# Changing a nanobody against a GntR family transcriptional regulator

The target was a GntR family transcriptional regulator, possibly only one domain of the full protein.

Target sequence: MSRANATQDPAPFRSSSTPSMADQAYEELRDRLILLDIPPGSAIVESRLSTELGVGRTPIREALKRLEGDHLVQSFPRRGTFATAVDMTQLVGISQMRRLLVPLAARSAAEVRGGGAAEPLAVALTGIGELSNEAPLRDLMAYDLHVHRLINIASQNPHLEETLIRLDSLVARMWCALLDRLPYVVEHIREHAALLAAILDGDADLAQRLATEHVAHFEDQVRAVL

Starting nanobody (VHH): EVQLVESGGGLVQPGGSLRLSCAASGFFLVLYNMSWVRQAPGKGLEWVSYISKGYGTTNYADSVKGRFTISRDNSKNTLYLQMNSLRAEDTASYYCARHEGLRGQFSVWGQGTLVTVSS

Co-folded model of the target and the binder:
């Protein structure tokens, strides 16, 4: 990264070095698993993924190993790799951690007014105002993931970001499995608008409070339909 | 309705420059991998450049490396192709296209914008 942008531009958004083919495969497959494009319990066929993604088998295997660590796939010796079932009994434990960590990420992001992610956060805030219930639910869910990932990046704590990526992925996947009973994705995303504004304004106390309420509200909604 | 609309094509002399735009509606560009693809008169489709979803990786065909730059403005939901040092062989209809995944099939295409490089 050139040093030319240190004095006249906001702090660099996470440097975009060329990610490895394994990293790219991991991120693509993660989204397919979260959004249920790869159905729970289905077999993962490496040769088909290699063809579809245009990526060799070694990067695919590396990506699948990471996804197993995220609890999104499971490999069985001599039997292959499968997408995991969506296990709603894990919601309580995941929520206990998210209730602590999501507000911390929001507060940390606000303390630096989004830092290098300030511009993407502002763009995301504007985009929330343009959301439509006519959009495919899958795209709305992907937009929600995008907003959460920006907040986690803006926290400027890579350990927190890495942890929340895993927890957020599992909860989003649970929600995707419940969309027939909890379809109000636009309304959920719109709750982020006040949170993003608080982050950009540097209001750390408000950002923390709004994130706390958002997580609690979502968990209550999920519990009500289980 | 999902749409891609290209603009910015035209007649340009060899060595000249053009910037193509692709306005997306009905979906957010940041969520999808995107490409520019071109078709010279009487020829097949040729992939030109790629940008990954999010703020990710760009890639280019060997024939355009160093001369073309793909970019995206998420606030305007618009994809760009900056074309410099244009050559006669760059004459083509240029399409922006939305991927389903990293590579492979394109799910949405624009109607194209014609670039003619001629003395």
């Amino acid at each position: 990264m050139s040093r030319a942008n240190a004095t006249q531009d906001p702090a660099p958004f996470r440097s975009s070095s060329t990610p490895s083919m394994a990293d790219q495969a991991y991120e693509e497959l993660r989204d397919r698993l979260i959004l249920l494009d790869i159905p729970p319990g289905s077999a993962i066929v490496e040769s088909r993924l290699s063809t579809e993604l245009g990526v060799g088998r070694t990067p695919i295997r590396e990506a699948l190993k990471r996804l197993e660590g995220d609890h999104l796939v499971q490999s069985f010796p001599r039997r292959g790799t499968f997408a995991t079932a969506v296990d709603m009994t894990q919601l309580v434990g995941i929520s206990q951690m998210r209730r602590l960590l999501v507000p911390l990420a929001a507060r940390s992001a606000a303390e630096v007014r989004g830092g290098g992610a300030a511009e993407p956060l502002a763009v995301a805030l504007t985009g929330i105002g343009e959301l439509s219930n006519e959009a495919p639910l899958r795209d709305l869910m992907a937009y929600d993931l995008h907003v959460h990932r920006l907040i986690n990046i803006a926290s400027q704590n890579p350990h927190l970001e890495e942890t929340l990526i895993r927890l957020d992925s599992l909860v989003a996947r649970m929600w995707c499995a419940l969309l027939d009973r909890l379809p109000y994705v636009v309304e959920h995303i719109r709750e982020h608008a006040a949170l993003l504004a608080a982050i950009l304004d540097g209001d750390a106390d408000l950002a923390q409070r709004l994130a706390t309420e958002h997580v609690a509200h979502f968990e209550d909604q999920v519990r009500a339909v289980l | 309705e999902v749409q891609l609309v290209e603009s910015g094509g035209g007649l340009v002399q060899p060595g000249g420059s053009l910037r193509l735009s692709c306005a997306a509606s009905g979906f957010f560009l940041v969520l999808y991998n995107m490409s520019w693809v071109r078709q010279a008169p009487g020829k097949g489709l040729e992939w030109v450049s790629y940008i990954s979803k999010g703020y990710g990786t760009t890639n280019y065909a060997d024939s355009v490396k160093g001369r073309f730059t793909i970019s995206r403005d998420n606030s305007k939901n618009t994809l760009y192709l900056q074309m410099n040092s244009l050559r006669a062989e760059d004459t083509a209809s240029y399409y922006c296209a939305r991927h389903e995944g990293l590579r492979g099939q394109f799910s949405v295409w624009g109607q194209g914008t014609l670039v003619t490089v001629s003395s």

The site lay mostly on helices, in two regions of the target. One included Gln24, Glu28, Asp31 and Leu53 and faced the binder's CDR2 and CDR3 loops. The other ran from Leu131 to His146 and faced CDR1.

All structures and binding effects here came from computation, not from experiment. Numbering is sequential along each chain and follows no antibody scheme. Each design changed the binder and was compared with the incumbent, the best design up to that point.

## Design 1: Leu29Phe

Leu29, in CDR1, had no steady contact with the target. Replacing it with phenylalanine was predicted to boost binding, and this design became the incumbent.

Phe29 made no steady contact either, but the pose shifted. The binder's Phe28 gained the target's Asp139 and Leu140, while its Leu31 traded Asp139 for His146 and its Tyr32 lost a hydrogen bond to Asp139. The larger side chain may have acted indirectly, by repositioning CDR1.

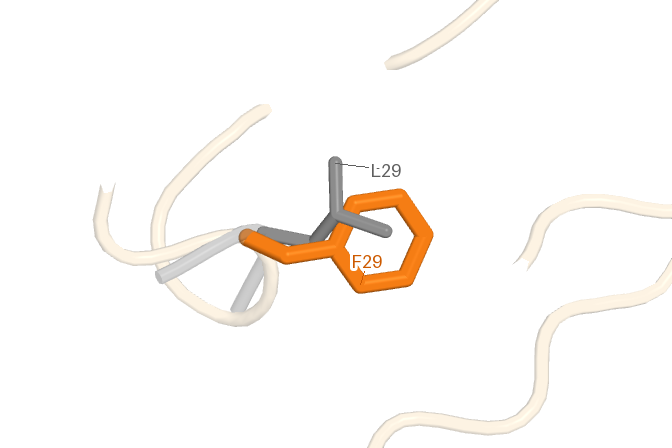
Leu29Phe, with the old side chain gray and the new one orange; target residues are blue in close-ups, but none is near enough to appear here. These views use one predicted model apiece and draw its polar contacts as dashes; the description keeps to bonds found in a majority of the models.

## Design 2: Leu102Asp

Leu102, in CDR3, rested against the target's Gln24, Ala25 and Val55 and shared a backbone hydrogen bond with its Leu53. With aspartate there, the design was expected to be a weaker binder.

In a different pose, Asp102 lay against the target's Arg32 and hydrogen-bonded to it through the backbone, but sat near the like-charged Asp37. Losing nonpolar contact and bringing negative charges together probably both hurt.

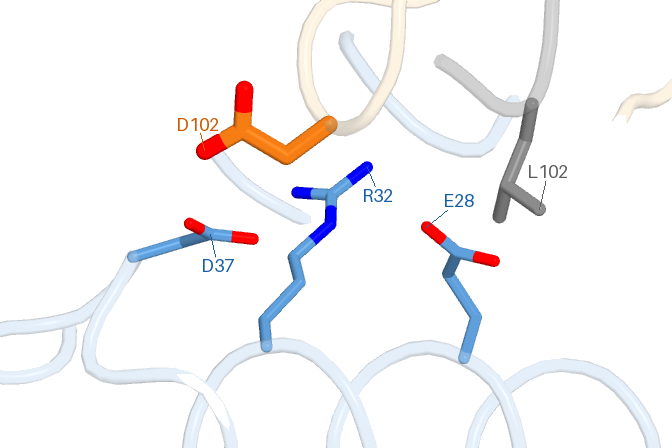
Leu102Asp near the target's Glu28, Arg32 and Asp37, with the old binder laid onto the new pose.

## Design 3: Asn33His, Thr57Val, Ser107Gly

Thr57, in CDR2, grazed the target's Thr18 and Pro19, while Asn33 (CDR1) and Ser107 (CDR3) had no steady partners. The predicted effect of changing all three was negative.

His33 hydrogen-bonded to the target's Glu28, Val57 met its Pro19 and Gln24, and Gly107 stayed free. The binder's Tyr55 left the target's Pro120. These contacts do not readily explain the decline.

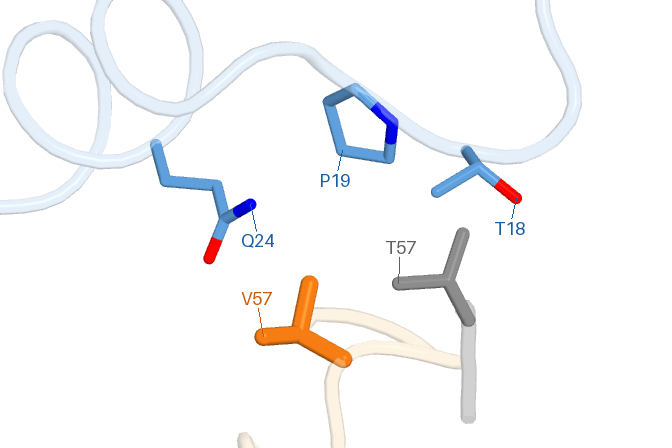
Thr57Val with the target's Thr18, Pro19 and Gln24.

## Design 4: Phe28Gln, Leu31Val, Gly56Arg

In CDR1, Phe28 lay among the target's Leu131, Ala135, Asp139, Leu140 and Tyr143, and Leu31 touched its Ala142 and His146. Gly56, in CDR2, had no steady contact. This design was far less likely to bind, by the model.

It could not be placed reliably on the target. Glutamine is polar and valine is shorter than leucine, so CDR1 plausibly lost its hydrophobic grip, although Arg56 may have contributed.

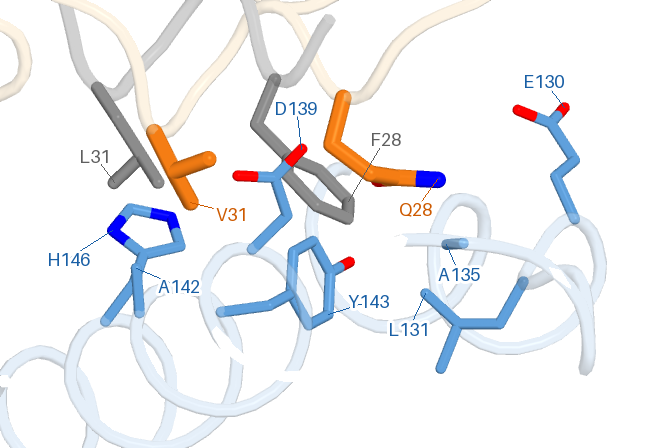
Phe28Gln and Leu31Val, with target residues including Leu131, Ala142, Tyr143 and His146.

## Design 5: Tyr55Glu, Gly56Thr, Arg103Lys

Tyr55 leaned on the target's Pro120, Gly56 was free, and Arg103, in CDR3, shared a backbone hydrogen bond with the target's Leu53. Together the changes were predicted to diminish binding.

Glu55 found no steady partner, Thr56 only brushed the target, and Lys103 kept just faint contacts around the target's Leu53. New contacts with the target's Pro12 and Phe13 evidently did not compensate. Losing the backbone bond is one possible cause.

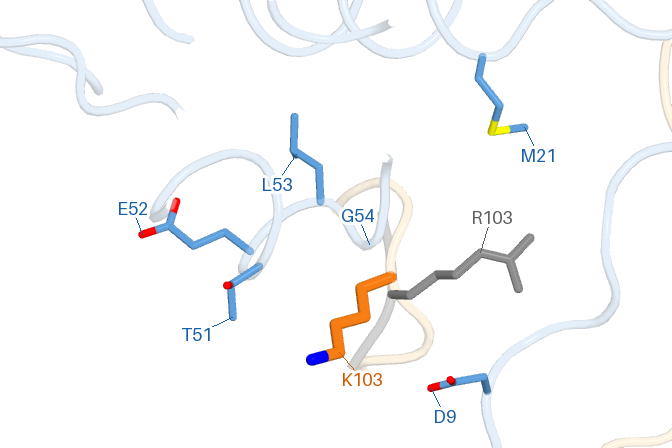
Arg103Lys with the target's Thr51, Glu52, Leu53 and Gly54.

## Design 6: Gly56Thr, Leu102Trp, Arg103Thr

Gly56 had no steady partner. Leu102 touched the target's Gln24, Ala25 and Val55, and both it and Arg103 made backbone hydrogen bonds to the target's Leu53. The predicted effect was strongly negative.

Thr56 stayed free, Trp102 met the target's Gln24, Glu28 and Leu53, and Thr103 met its Glu52. Both backbone bonds were gone. Bulky tryptophan beside a branched threonine may have distorted the loop tip, but neither change was isolated.

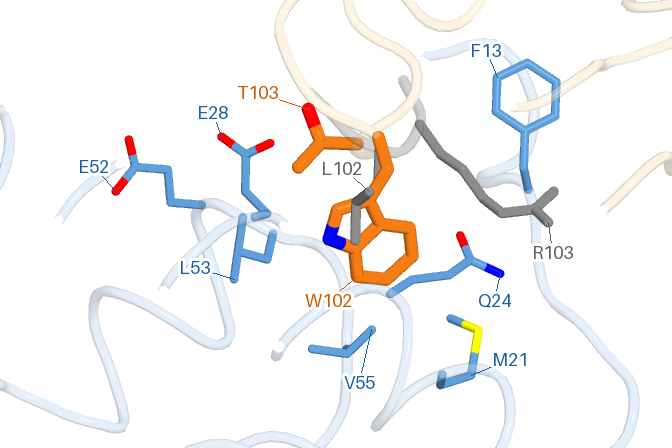
Leu102Trp and Arg103Thr near the target's Gln24, Glu28, Glu52 and Leu53, with the old binder laid onto the new pose.

## Design 7: Ile51Asn, Glu100Trp, Leu102Phe

Ile51, in CDR2, had no steady contact. In CDR3, Glu100 skimmed the target's Glu28 and Arg32, and Leu102 sat against its Gln24, Ala25 and Val55. Predicted binding stayed about the same, so the incumbent was kept.

Neither Asn51 nor Trp100 held a contact. Phe102 lay against the target's Gln24, Glu28 and Leu53, with a backbone hydrogen bond to Glu28, and the binder's Tyr32 regained its bond to the target's Asp139. A moderately sized hydrophobic ring seemed acceptable at 102, unless opposing effects cancelled.

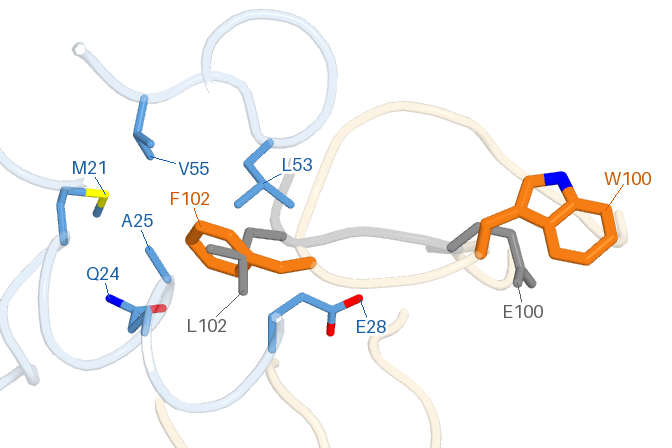
Leu102Phe and Glu100Trp, with target residues including Gln24, Glu28 and Leu53.

## Design 8: Tyr55Phe, Gly101Leu, Leu102Asp

Tyr55 touched the target's Pro120, Gly101 lightly met its Arg32, Glu52 and Leu53, and Leu102 sat by its Gln24, Ala25 and Val55. The model made this design less likely to bind.

The binder adopted a different pose, with Phe55 at the target's Arg14, Leu101 at Arg138, and Asp102 at Arg32 and Asp37. Leu102Asp had done something similar alone, making it the likeliest cause.

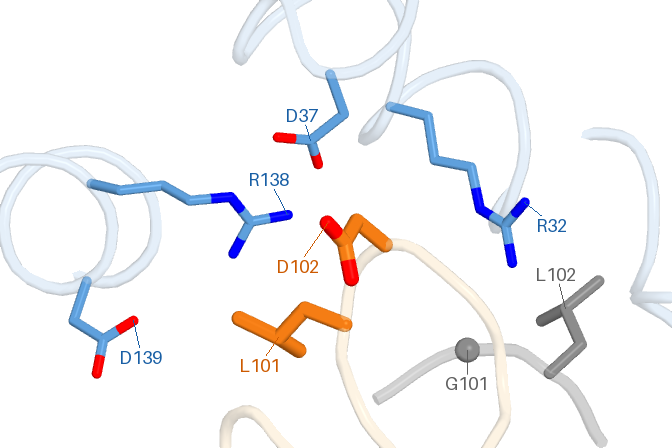
Leu102Asp and Gly101Leu near the target's Arg32, Asp37 and Arg138, with the old binder laid onto the new pose.

## Design 9: Ile51Asn

Ile51 had no lasting contact with the target. The predicted effect of asparagine alone was neutral, and the incumbent stayed.

Asn51 also made no contact, though a shift brought the binder's Tyr55 against the target's Phe13. Position 51 apparently mattered little to the interface.

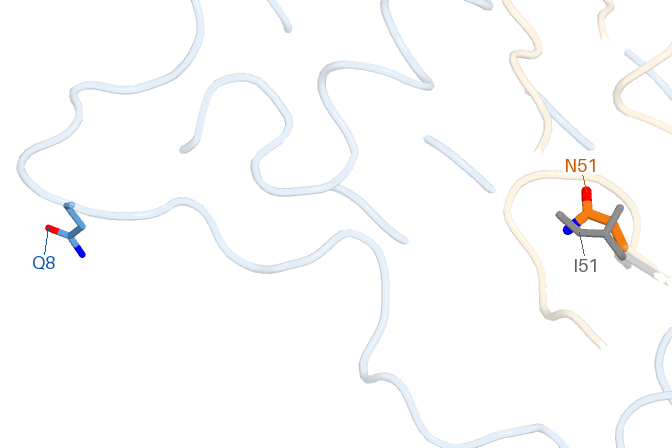
Ile51Asn with the target's Gln8.

## Design 10: Tyr32Glu, Tyr55Thr, Phe106Leu

Tyr32 grazed the target's Asp139, Tyr55 rested on its Pro120, and Phe106, in CDR3, had no steady partner. The design was expected to be a stronger binder and became the incumbent, carrying all three changes forward.

None of the new side chains held a contact. As the pose shifted, the binder's Arg103 reached the target's Met21 and its Gly104 formed a backbone hydrogen bond with the target's Leu53. The framework's Ser75 left the target's Val123. Better seating of CDR3 may explain the gain, which cannot be assigned to one change.

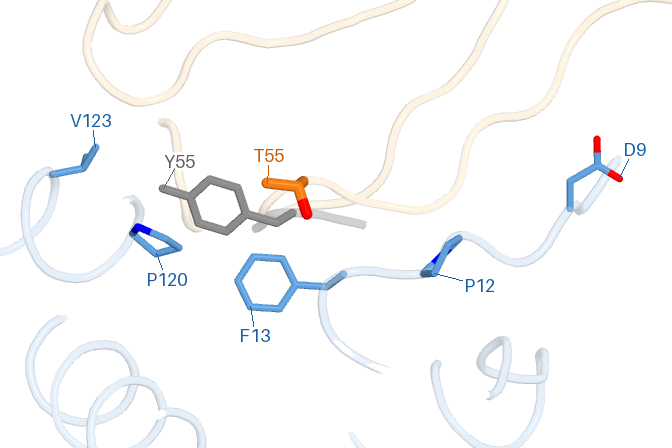
Tyr55Thr, with target residues including Phe13, Pro120 and Val123.

## Design 11: Ser52Glu, Asn59Ser, Leu106Glu

In CDR2, Ser52 brushed the target's Gln24 and Asn59 had no steady contact; nor did Leu106 in CDR3. These changes were predicted to diminish binding.

The binder's new Glu52 pressed against the target's Gln24, while Ser59 and Glu106 stayed free. The binder's Arg103 lost the target's Gly54, and Gly104 lost its backbone bond. Added negative charge near an acidic surface may have unsettled the pose.

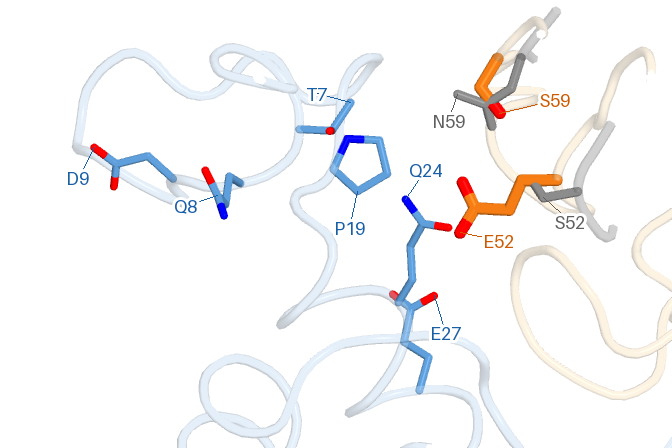
Asn59Ser and Ser52Glu, with target residues including Pro19, Gln24 and Glu27.

## Design 12: Gly101Ser, Arg103Phe, Gln105Asn

All three positions lay in CDR3. Gly101 skimmed the target's Glu28 and Arg32, and Gln105 its Glu52. Arg103 touched the target's Met21 and Gly54 and shared a backbone bond with its Leu53. The predicted effect was positive, and this design took over as incumbent with all three changes.

Ser101 hydrogen-bonded to the target's Glu28 and Arg32, which suits a hydroxyl able to both donate and accept. Phe103 kept arginine's contacts and added the target's Gln24 and Val55, its ring covering a largely nonpolar patch. Asn105 still only grazed the target's Glu52. The first two changes probably mattered most, though neither was tested alone.

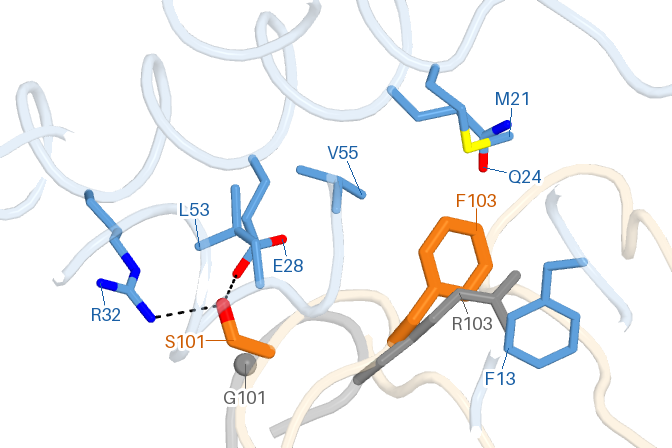
Arg103Phe and Gly101Ser with the target's Met21, Gln24, Glu28, Arg32, Leu53 and Val55.

## Design 13: Asn59Thr

Asn59 had no steady partner on the target. With threonine, the design was about as likely to bind, by the model, and the incumbent remained.

The pose shifted, but Thr59 also made no contact, consistent with a position outside the interface.

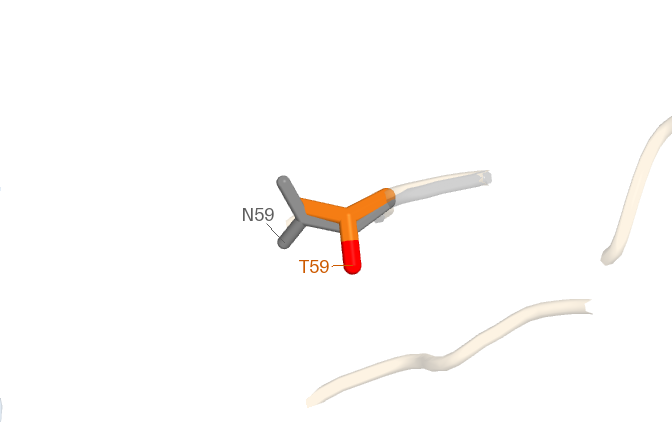
Asn59Thr, with the old binder laid onto the new pose and no target residue near enough to draw.

## Design 14: Lys53Gln, Thr57Ile, Ser101Arg

Lys53, in CDR2, formed salt bridges with the target's Glu28 and Asp31. Thr57 grazed the target's Pro19, and Ser101 hydrogen-bonded to its Glu28 and Arg32. This design was expected to be a much weaker binder.

No dependable pose emerged. Neutral glutamine cannot form salt bridges, and arginine at 101 would bring bulk and like charge toward the target's Arg32. Either could have disrupted this polar cluster.

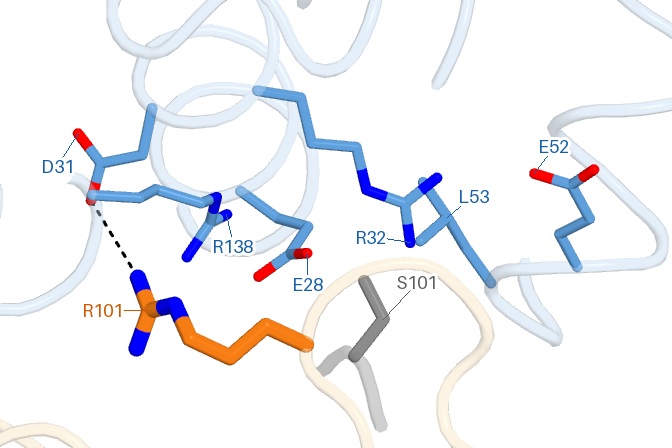
Ser101Arg, with target residues including Glu28, Asp31 and Arg32.

## Design 15: Leu31Phe, Tyr50Val, Leu102Arg

Leu31 lay against the target's Ala142, Tyr143 and His146, and Leu102 against its Gln24 and Leu53. Tyr50, in CDR2, had no steady contact. The changes were predicted to diminish binding sharply.

The binder's placement became uncertain. A ring may have crowded position 31, or a charge may have spoiled the nonpolar contact at 102, but the causes could not be separated.

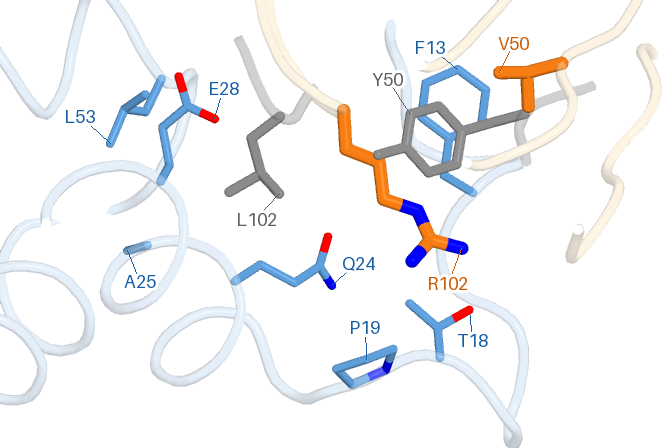
Leu102Arg and Tyr50Val, with target residues including Gln24, Glu28 and Leu53.

## Design 16: Leu31Val

Leu31 nestled against the target's Ala142, Tyr143 and His146. Valine alone had a large negative predicted effect.

Again there was no reliable pose. Valine is hydrophobic too, but shorter and branched nearer the backbone, so leucine's reach and shape probably mattered. This change may also have been enough to account for design 4.

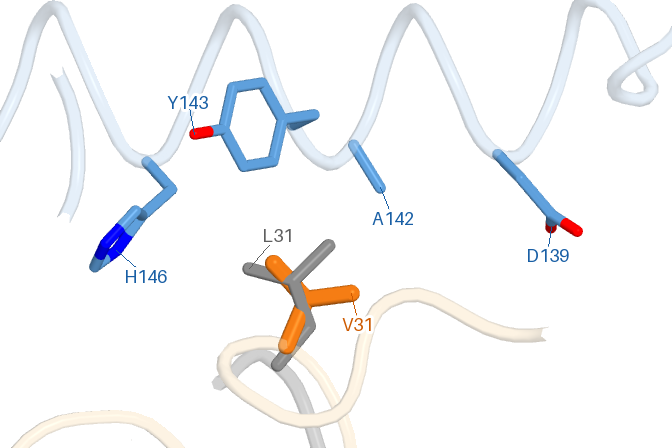
Leu31Val with the target's Asp139, Ala142, Tyr143 and His146.

## Design 17: Leu31Phe, Lys53Arg, Gly104Tyr

Leu31 touched the target's Ala142, Tyr143 and His146, Lys53 paired with its Glu28 and Asp31, and Gly104 made a backbone bond to its Leu53. By the model, this design was much less likely to bind.

It could not be positioned with confidence. Arginine kept the charge at 53 but altered the shape, and tyrosine added bulk where the backbone closely approached the target. Phe31 was also suspect, being shared with design 15.

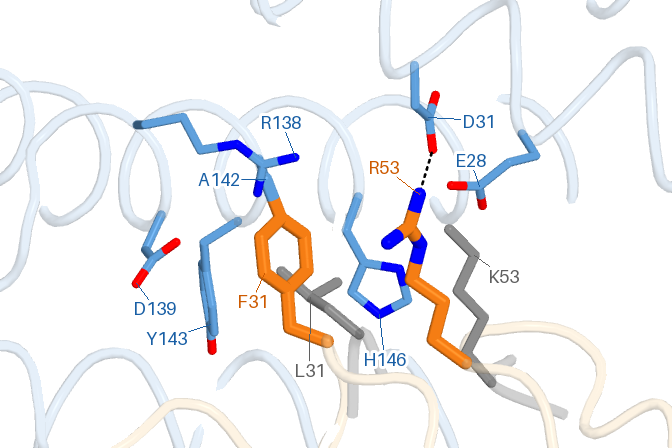
Leu31Phe and Lys53Arg with the target's Glu28, Asp31, Ala142, Tyr143 and His146.

## The overall best design

Design 12 was the best, carrying Leu29Phe, Tyr32Glu, Tyr55Thr, Gly101Ser, Arg103Phe, Gln105Asn and Phe106Leu. It was expected to be a far stronger binder than the starting nanobody, and its interface was predicted with confidence.

Final sequence: EVQLVESGGGLVQPGGSLRLSCAASGFFFVLENMSWVRQAPGKGLEWVSYISKGTGTTNYADSVKGRFTISRDNSKNTLYLQMNSLRAEDTASYYCARHESLFGNLSVWGQGTLVTVSS

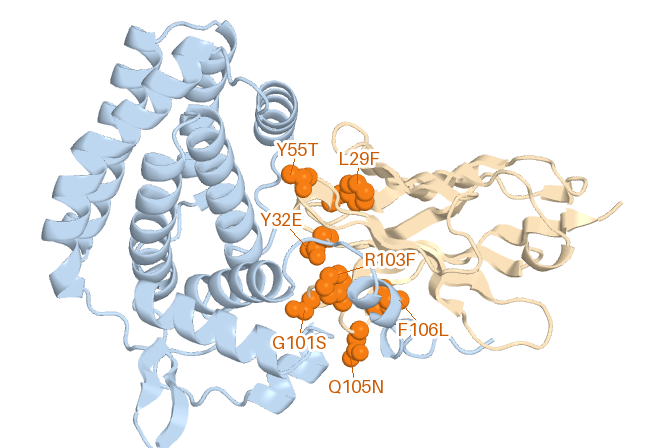
The whole final complex, with the target pale blue, the binder pale orange and side chains that differ from the start as orange spheres.

## What this target wants from a binder

The predictions favored hydrophobic CDR1 side chains against the target's Leu131 to His146 region: an aromatic Phe28, Val30 against the target's His146, and leucine specifically at 31. Behind them, Phe29 helped without steady contact of its own.

In the other region, the favored binder offered a positive Lys53 to the target's Glu28 and Asp31, and a small hydroxyl, Ser101, to its Glu28 and Arg32. Hydrophobic Leu102 and aromatic Phe103 covered the target's surface around Met21, Gln24, Leu53 and Val55, while the backbones of Phe103 and Gly104 hydrogen-bonded to its Leu53.

The clearest changes to avoid, by the model, were valine at 31 and aspartate at 102. Evidence from grouped changes also argued against phenylalanine at 31, tryptophan or arginine at 102, bulk at 101 or 104, and replacing Phe28 or Lys53. The single changes at 51 and 59 made little predicted difference.